User: What surface does this minibinder cover on its target, a hemerythrin-like domain-containing protein from Psychroflexus?

Target sequence: MEEHPAIESFRHEHQHGLHFCWTIQKGFQKGTDLKRMQAYAEFFYINYLEDHFQFEEEMVFPILGNENELVKKAKREHRRIKRLFFDRDNLLKSLSLLEEELYSLIRFEEHELYKAVLDHASDEQLESIENSHQTLKEEDYPDHFWE

Starting binder: MLPELTEQQYYLLYRLFKKIERFLDDGGDSYELDNIIYKIKWFLKDMLGLDPDFLPPFDEDDPEAYLKAFIEKFADYIEEYEDYFDDIDLDIDD

This is the structural model for those sequences.
């Protein structure tokens, strides 16, 4: 299985998702005010993760098709993770689940879903993704509670 | 002796404990196992500041022994707080 720049750009975006998970771990380690952590979570979702999920669903998942079981799993997890980002009823629970489930989703996508995409995609499909996808850039956030 | 934990640290311990129990009961794939082992090591070292010798060393030929060792070390701790966190731990609806 070969790597391809089109998929590698999506793997690069996952590093920002892993960084988010790490910031939540650090916030818990430090006993950080959960409202501060939630404010960053909302910023990260709105300014980064939502677009990443949308690009995957529009550019990457169609290569396998909507009936593919890996695609169905990824889409279910995207919806669940979105709900967790906006669930303020119990921040300790929702932030803990976010950190765990985003990490697990990234692992699943890189080790299973992206590998299946590379196995099934034509060169033309991968070239189309590469030409269409502009790699997302994470914006600065002023409250570095994880430091 | 285990250190005093914050409520956040207790909840993270509880969540990890339940994840381990589910894995031991139902099984899972190697990616889930790797994540659990990572979380145990992170919790011990980074959250609690404990020496690597707190648990027996991880053995690739018997990974479940490491999970069970964690369970044994924290079982009494979790029993005291399990009912409290069970009331908090709800799945998110569709």
């Amino acid at each position: 299985m070969e790597e391809h720049p089109a998929i590698e750009s999506f793997r690069h975006e996952h590093q920002h998702g892993l960084h988010f998970c790490w910031t939540i771990q650090k916030g818990f380690q430090k006993g950080t005010d959960l409202k501060r952590m939630q404010a960053y979570a909302e910023f990260f979702y709105i300014n980064y993760l939502e677009d990443h999920f949308q690009f995957e669903e529009e550019m990457v998942f169609p290569i396998l098709g909507n009936e593919n079981e890996l695609v169905k799993k990824a889409k279910r997890e995207h919806r669940r993770i979105k709900r967790l980002f906006f669930d303020r009823d119990n921040l300790l629970k929702s932030l803990s689940l976010l950190e765990e489930e985003l990490y697990s989703l990234i692992r699943f996508e890189e080790h299973e879903l992206y590998k299946a995409v590379l196995d099934h995609a034509s060169d033309e499909q991968l070239e189309s993704i590469e030409n269409s996808h502009q790699t997302l850039k994470e914006e600065d956030y002023p409250d570095h509670f994880w430091e | 002796m285990l250190p005093e934990l914050t409520e956040q640290q207790y909840y993270l311990l509880y969540r990890l404990f339940k994840k381990i129990e589910r894995f031991l009961d139902d099984g899972g794939d190697s990616y889930e196992l790797d994540n659990i082992i990572y979380k145990i090591k992170w919790f011990l070292k980074d959250m609690l500041g404990l020496d690597p010798d707190f648990l027996p060393p991880f053995d690739e030929d018997d990974p479940e022994a490491y999970l069970k060792a964690f369970i044994e070390k924290f079982a009494d701790y979790i029993e005291e707080y399990e009912d409290y966190f069970d009331d908090i731990d709800l799945d998110i609806d569709d």

Expert: A mostly helical face. Binder helix 1 lies against target Phe28, Leu92 and Ser96, while helix 2 runs from target Gln25 and Gln29 to Tyr103 and His111. Both form salt bridges with an acidic patch, target Glu99 and Glu100. Every structure and binding outcome here is computed, not measured. Each mutant is compared with the parent sequence, the best binder so far.

User: What does Glu7Asp/Tyr11Arg/Tyr31Asn/Lys39Arg do to the binder?

Expert: The predicted effect is negative. In the parent, Tyr11 rests on target Leu92, Lys93 and Ser96, Tyr31 on target His111, and Lys39 pairs with target Glu99; Glu7 only grazes the target. The mutant has no reliable placement, so its contacts are unknown, but losing both aromatic rings is a plausible cost.

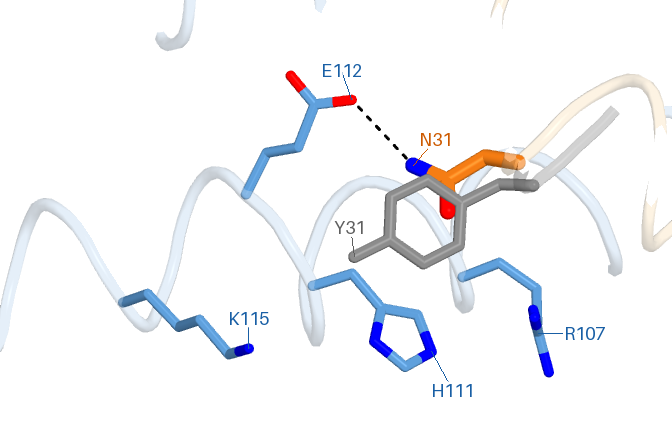
Tyr31Asn near target Arg107, His111 and Glu112, with the old side chain gray, the new one orange and target residues blue. The close-ups each come from a single predicted structure, whose polar contacts are dashed; some don't hold up in repeat predictions, and the text doesn't count them.

User: And Leu12Ile/Ile88Leu/Ile92Phe?

Expert: The modelled interaction is essentially unchanged. Leu12 sits against target Phe28, while Ile88 and Ile92 are peripheral. All three positions stay hydrophobic, which may explain the tie, although the mutant's position is uncertain. The parent stays.

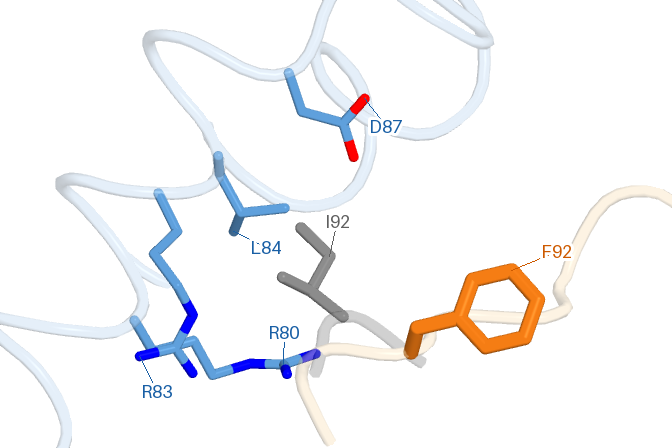
Ile92Phe, overlaid on the parent's pose, near target Arg80 and Asp87.

User: How about Arg15Asn/Asp34Tyr/Leu90Trp/Ile92His?

Expert: It comes out behind in the prediction. Arg15 forms a salt bridge with target Glu100, which short, neutral asparagine cannot reproduce; the other three barely reach the target. The lost charge is a likely factor, with no dependable pose to confirm it.

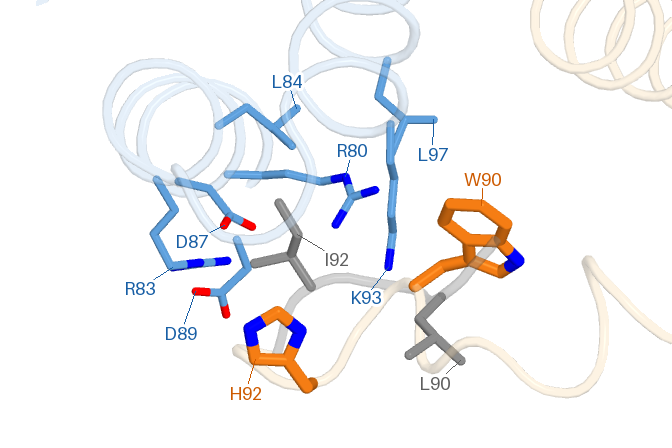
Leu90Trp and Ile92His near target Arg80, Asp87 and Lys93.

User: What happens with Lys39Arg/Asp87Lys/Ile88Leu?

Expert: The modelled interaction gets stronger, and this becomes the parent sequence. Arg39 keeps lysine's salt bridge with target Glu99 and also leans on Glu100; its broad, charged tip suits neighbouring carboxylates. Position 88 goes from a glancing touch to a backbone hydrogen bond with target Lys93, and 87 makes no lasting contact either way. The credit cannot be divided.

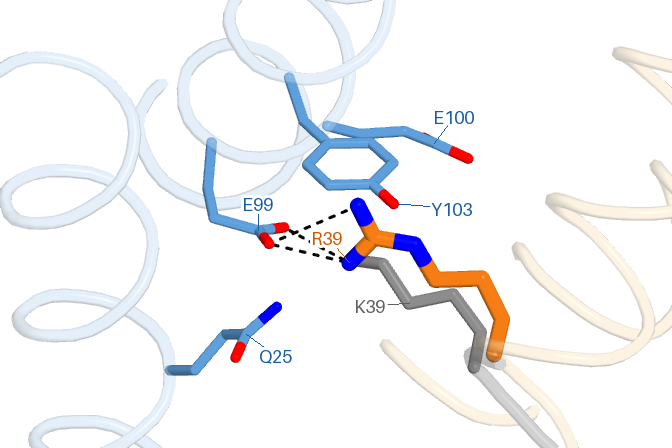
Lys39Arg beside target Glu99 and Glu100.

User: What about Leu12Phe/Lys19Leu/Arg39Gln?

Expert: Its predicted effect is strongly negative. Lys19 and Arg39 form salt bridges with the target's acidic patch, and both charges go, while Leu12 grows bulkier beside target Phe28. Lost charge pairing or crowding could be responsible, but no clear binding arrangement emerges.

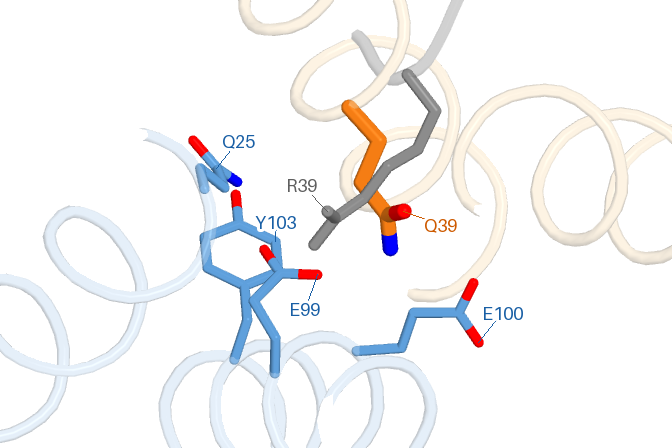
Arg39Gln near target Gln25, Glu99 and Glu100.

User: And Arg39Ala/Phe43Leu/Met47Ile/Ile92Phe?

Expert: The modelled interaction gets weaker, with no trustworthy pose. Alanine cannot replace Arg39's bridge to target Glu99, which may matter. However, Met47 on target Phe28 and Gln29, Ile92 on target Lys93, and the non-contacting Phe43 change too.

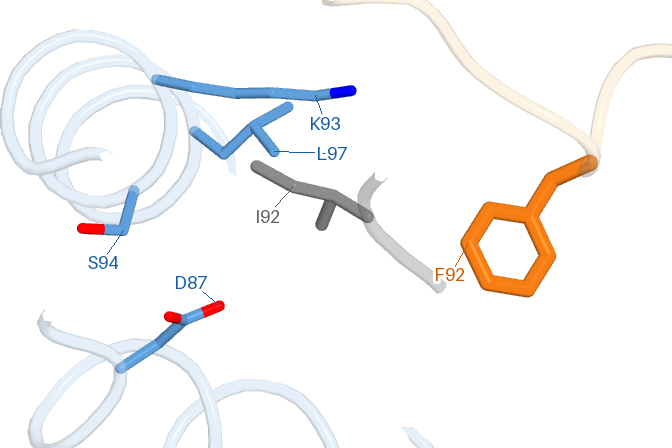
Ile92Phe, superimposed on the parent's pose, near target Lys93 and Leu97.

User: How does Tyr38His/Trp42Phe/Met47Val fare?

Expert: It comes out ahead in the prediction and is carried forward. His38 loses tyrosine's hydrogen bond to target Gln25, but Phe42 lies along target Gln25, Lys26 and Gln29, where tryptophan met only Gln25. Val47 keeps target Gln29 and lets go of Phe28.

Elsewhere, binder Gln8 gains contact with target Gly31 and Leu34, and binder Gln9 hydrogen-bonds to the backbone of target Gln29, while some packing on target Leu92, Lys93 and Leu97 disappears. The smaller side chains may together let the binder settle differently.

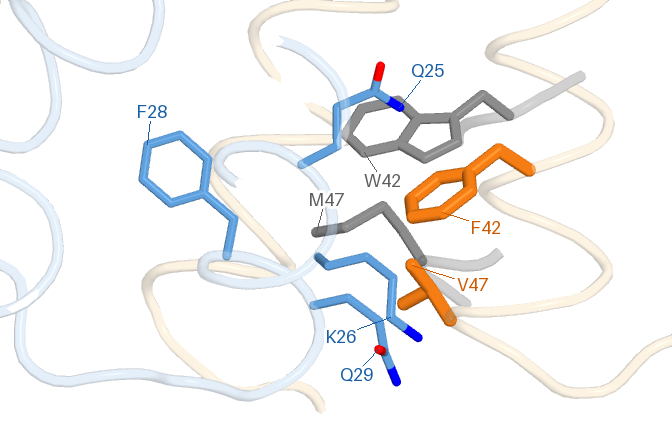
Trp42Phe and Met47Val beside target Gln25, Lys26, Phe28 and Gln29.

User: What does Glu7Gln/Arg39Trp/Asp91Thr do?

Expert: The modelled interaction gets much weaker. Glu7 rests on target Leu92, and Asp91 has no stable contact. Arg39 bridges to target Glu99, so bulky, uncharged tryptophan there is my main suspect, though the mutant cannot be placed reliably.

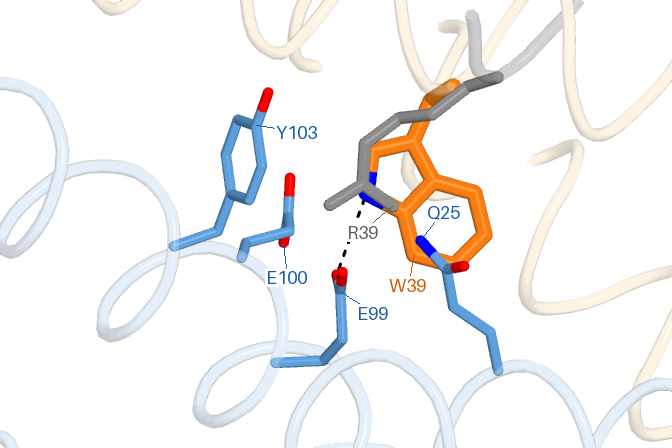
Arg39Trp near target Glu99, Glu100 and Tyr103.

User: And Gln9Arg/Tyr31Phe/Glu32Asp/Asp46Asn?

Expert: This falls far behind in the prediction. Gln9 and Asp46 both hydrogen-bond with target Gln29, Tyr31 lies on target Arg107 and His111, and Glu32 makes no steady contact. Either end of the interface could be disturbed; without a credible pose, the cause stays open.

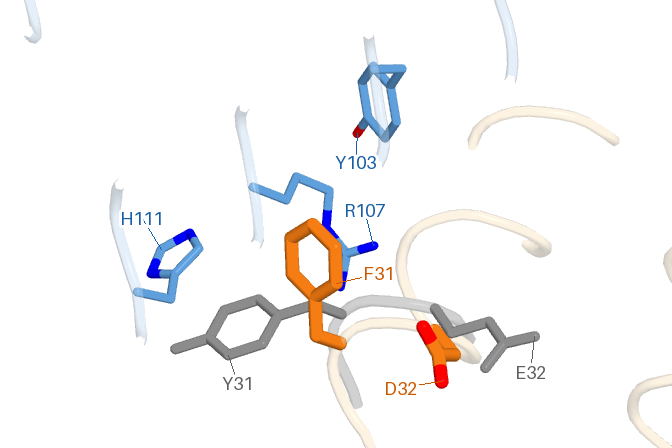
Tyr31Phe and Glu32Asp, overlaid on the parent's pose, near target Tyr103, Arg107 and His111.

User: What about Tyr31Phe/Arg39Gln/Asp94Gln?

Expert: The predicted effect is sharply negative, and the placement is unresolved. Position 31 keeps its ring but loses its hydroxyl, and Asp94 only brushes the target. Glutamine removes the charge that Arg39 offers target Glu99, a feature shared with other losing mutants but not isolated.

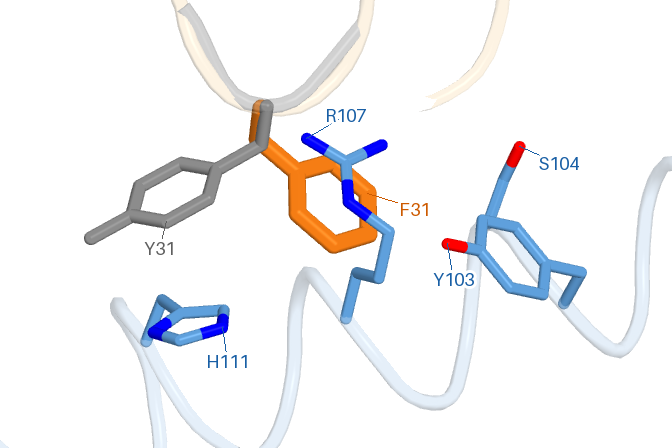
Tyr31Phe, laid onto the parent's pose, near target Arg107 and His111.

User: How about Tyr11Trp/Arg15Phe/Asp29His/Phe42Leu?

Expert: The modelled interaction becomes far weaker. Removing Asp29's negative charge near target Glu112 should relieve repulsion. But Arg15 gives up its bridge to target Glu100, and the rings of Tyr11 and Phe42, both well seated on the target, are replaced. Those costs presumably dominate, though no convincing pose shows how.

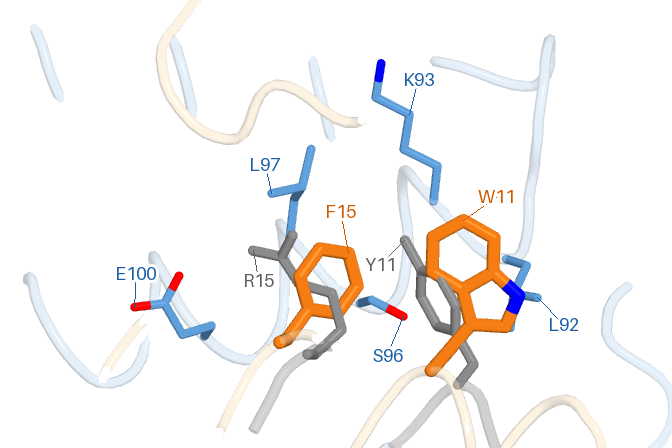
Tyr11Trp and Arg15Phe near target Leu92, Lys93, Ser96 and Glu100.

User: What does Leu12Met do alone?

Expert: Its predicted effect is positive, and Met12 joins the parent sequence. Both side chains lie against target Phe28, so the contacts do not explain the gain. Flexible, unbranched methionine may fit the ring better than leucine, isoleucine or a rigid phenylalanine.

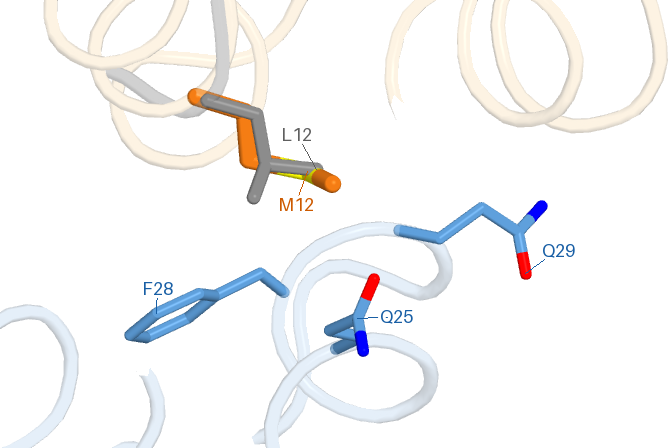
Leu12Met beside target Phe28.

User: And Asn35His?

Expert: It comes out behind in the prediction, so Asn35 stays. Asparagine touches target Tyr103; histidine keeps that, reaches target Glu100 and hydrogen-bonds to Glu99. These contacts leave the decline unexplained, a reminder that touching more of the target need not help.

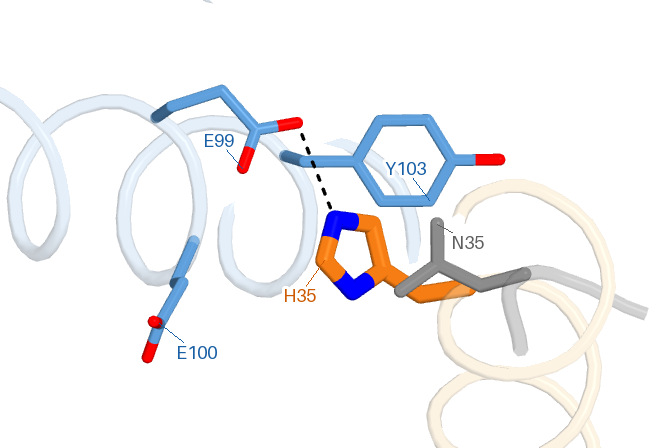
Asn35His beside target Glu99, Glu100 and Tyr103.

User: What happens with Lys19Leu/Tyr31Trp/Asn35His/Tyr66Phe?

Expert: The modelled interaction gets stronger, making this the parent sequence. Tyr31 touched and hydrogen-bonded to target His111; Trp31 loses that bond but spreads over target Arg107, Phe108, His111 and Glu112. Leu19 still rests on target Glu100, without lysine's salt bridge. His35 makes the same contacts as it does alone, and position 66 stays off the interface.

Since Asn35His alone is unfavorable, the broad tryptophan ring is a plausible source of the gain, though this mutant does not isolate it.

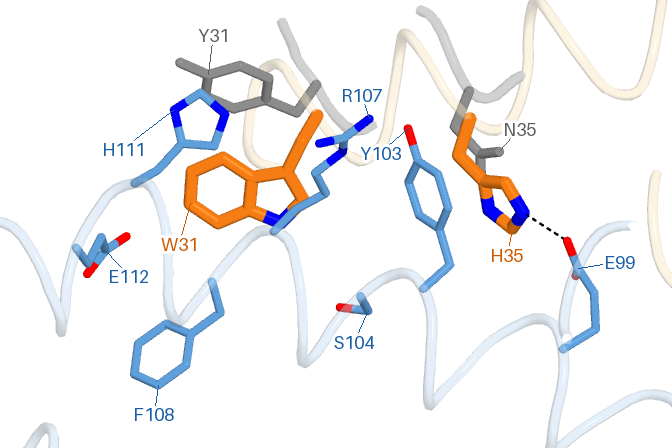
Tyr31Trp and Asn35His near target Glu99, Tyr103, Arg107, Phe108 and His111.

User: How does Gln9Ala/Leu19Asp/Phe42His fare?

Expert: The predicted effect is heavily negative. Ala9 loses the hydrogen bond to target Gln29's backbone, Asp19 puts a negative charge beside target Glu100, and His42 hydrogen-bonds to target Gln25 but leaves Lys26 and Gln29. Binder Thr6 and Trp31 gain hydrogen bonds, while Gln8, Trp31 and His35 each lose a contact. Repulsion and reduced packing probably outweigh the additions.

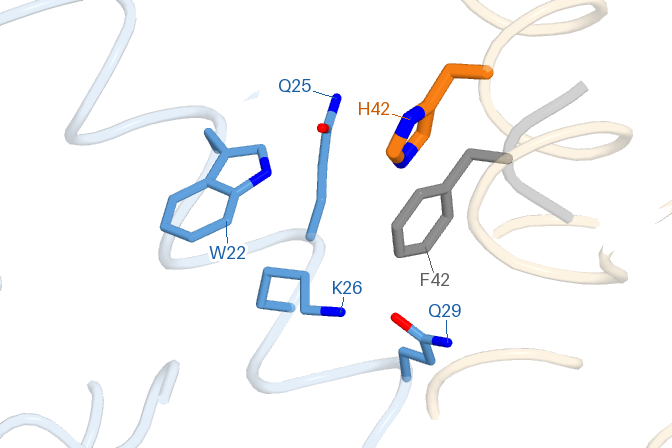
Phe42His near target Gln25, Lys26 and Gln29.

User: And Tyr11Leu?

Expert: It lands far behind in the prediction. Leucine still touches target Leu92 and Ser96 but misses Lys93. Binder His35 also loses its bond to target Glu99, and a new salt bridge from binder Asp93 to target Arg80 does not compensate. Tyrosine's particular reach and flat shape seem to suit this spot.

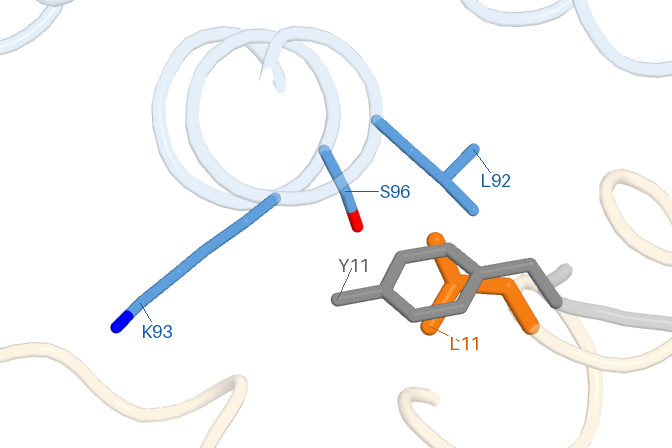
Tyr11Leu beside target Leu92, Lys93 and Ser96.

User: What about Trp31Glu?

Expert: The modelled interaction gets much weaker. Glutamate touches target Arg107 and hydrogen-bonds to His111, but loses Phe108 and Glu112, and binder His35's bond to target Glu99 goes too. This site appears to prefer a broad ring to a small polar or acidic group.

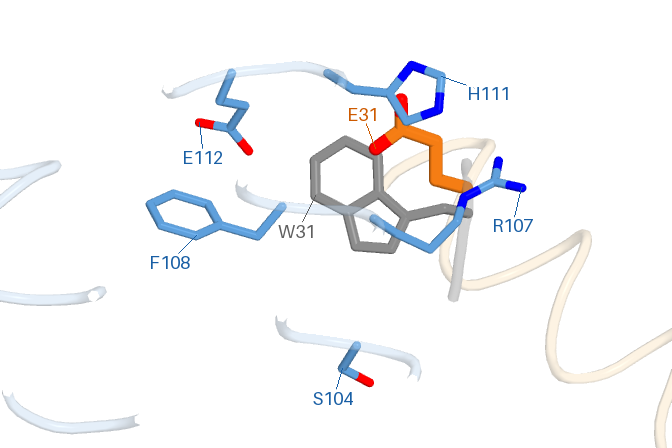
Trp31Glu near target Arg107, Phe108, His111 and Glu112.

User: Which design is best overall, and what does this target want?

Expert: The parent sequence established by Lys19Leu/Tyr31Trp/Asn35His/Tyr66Phe, which comes out far ahead of the start, with a confidently predicted interface: MLPELTEQQYYMLYRLFKLIERFLDDGGDSWELDHIIHRIKFFLKDVLGLDPDFLPPFDEDDPEAFLKAFIEKFADYIEEYEDYFDKLDLDIDD

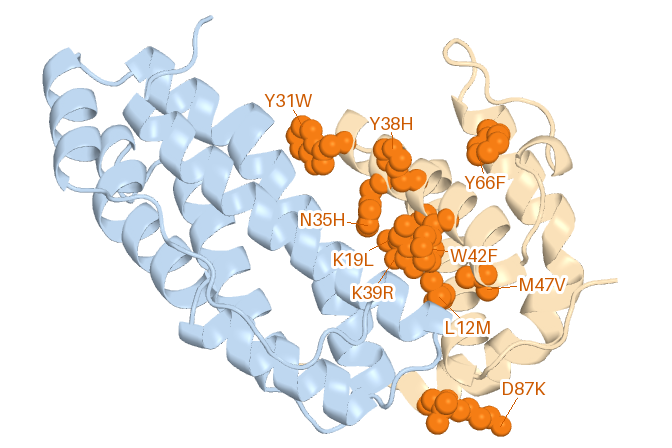
The final complex, with the target pale blue, the binder pale orange and side chains that differ from the start as orange spheres.

The predictions favor aromatic binder residues at separate sites: Tyr11 on target Leu92, Lys93 and Ser96, and Trp31 on target Arg107, Phe108, His111 and Glu112. Flexible, hydrophobic Met12 suits target Phe28. Single substitutions support these choices.

On evidence from combined substitutions, they also favor positive Arg15 and Arg39 facing target Glu99 and Glu100, and Phe42 along target Gln25, Lys26 and Gln29, with small Val47 nearby. Binder Gln8 and Gln9 supply hydrogen bonds to the backbone of target Thr32 and Gln29, respectively.

The predictions argue against replacing the rings at binder positions 11 and 31 with smaller side chains and, less directly, against neutralizing 15 or 39 or placing an acid at 19, beside the target's glutamates.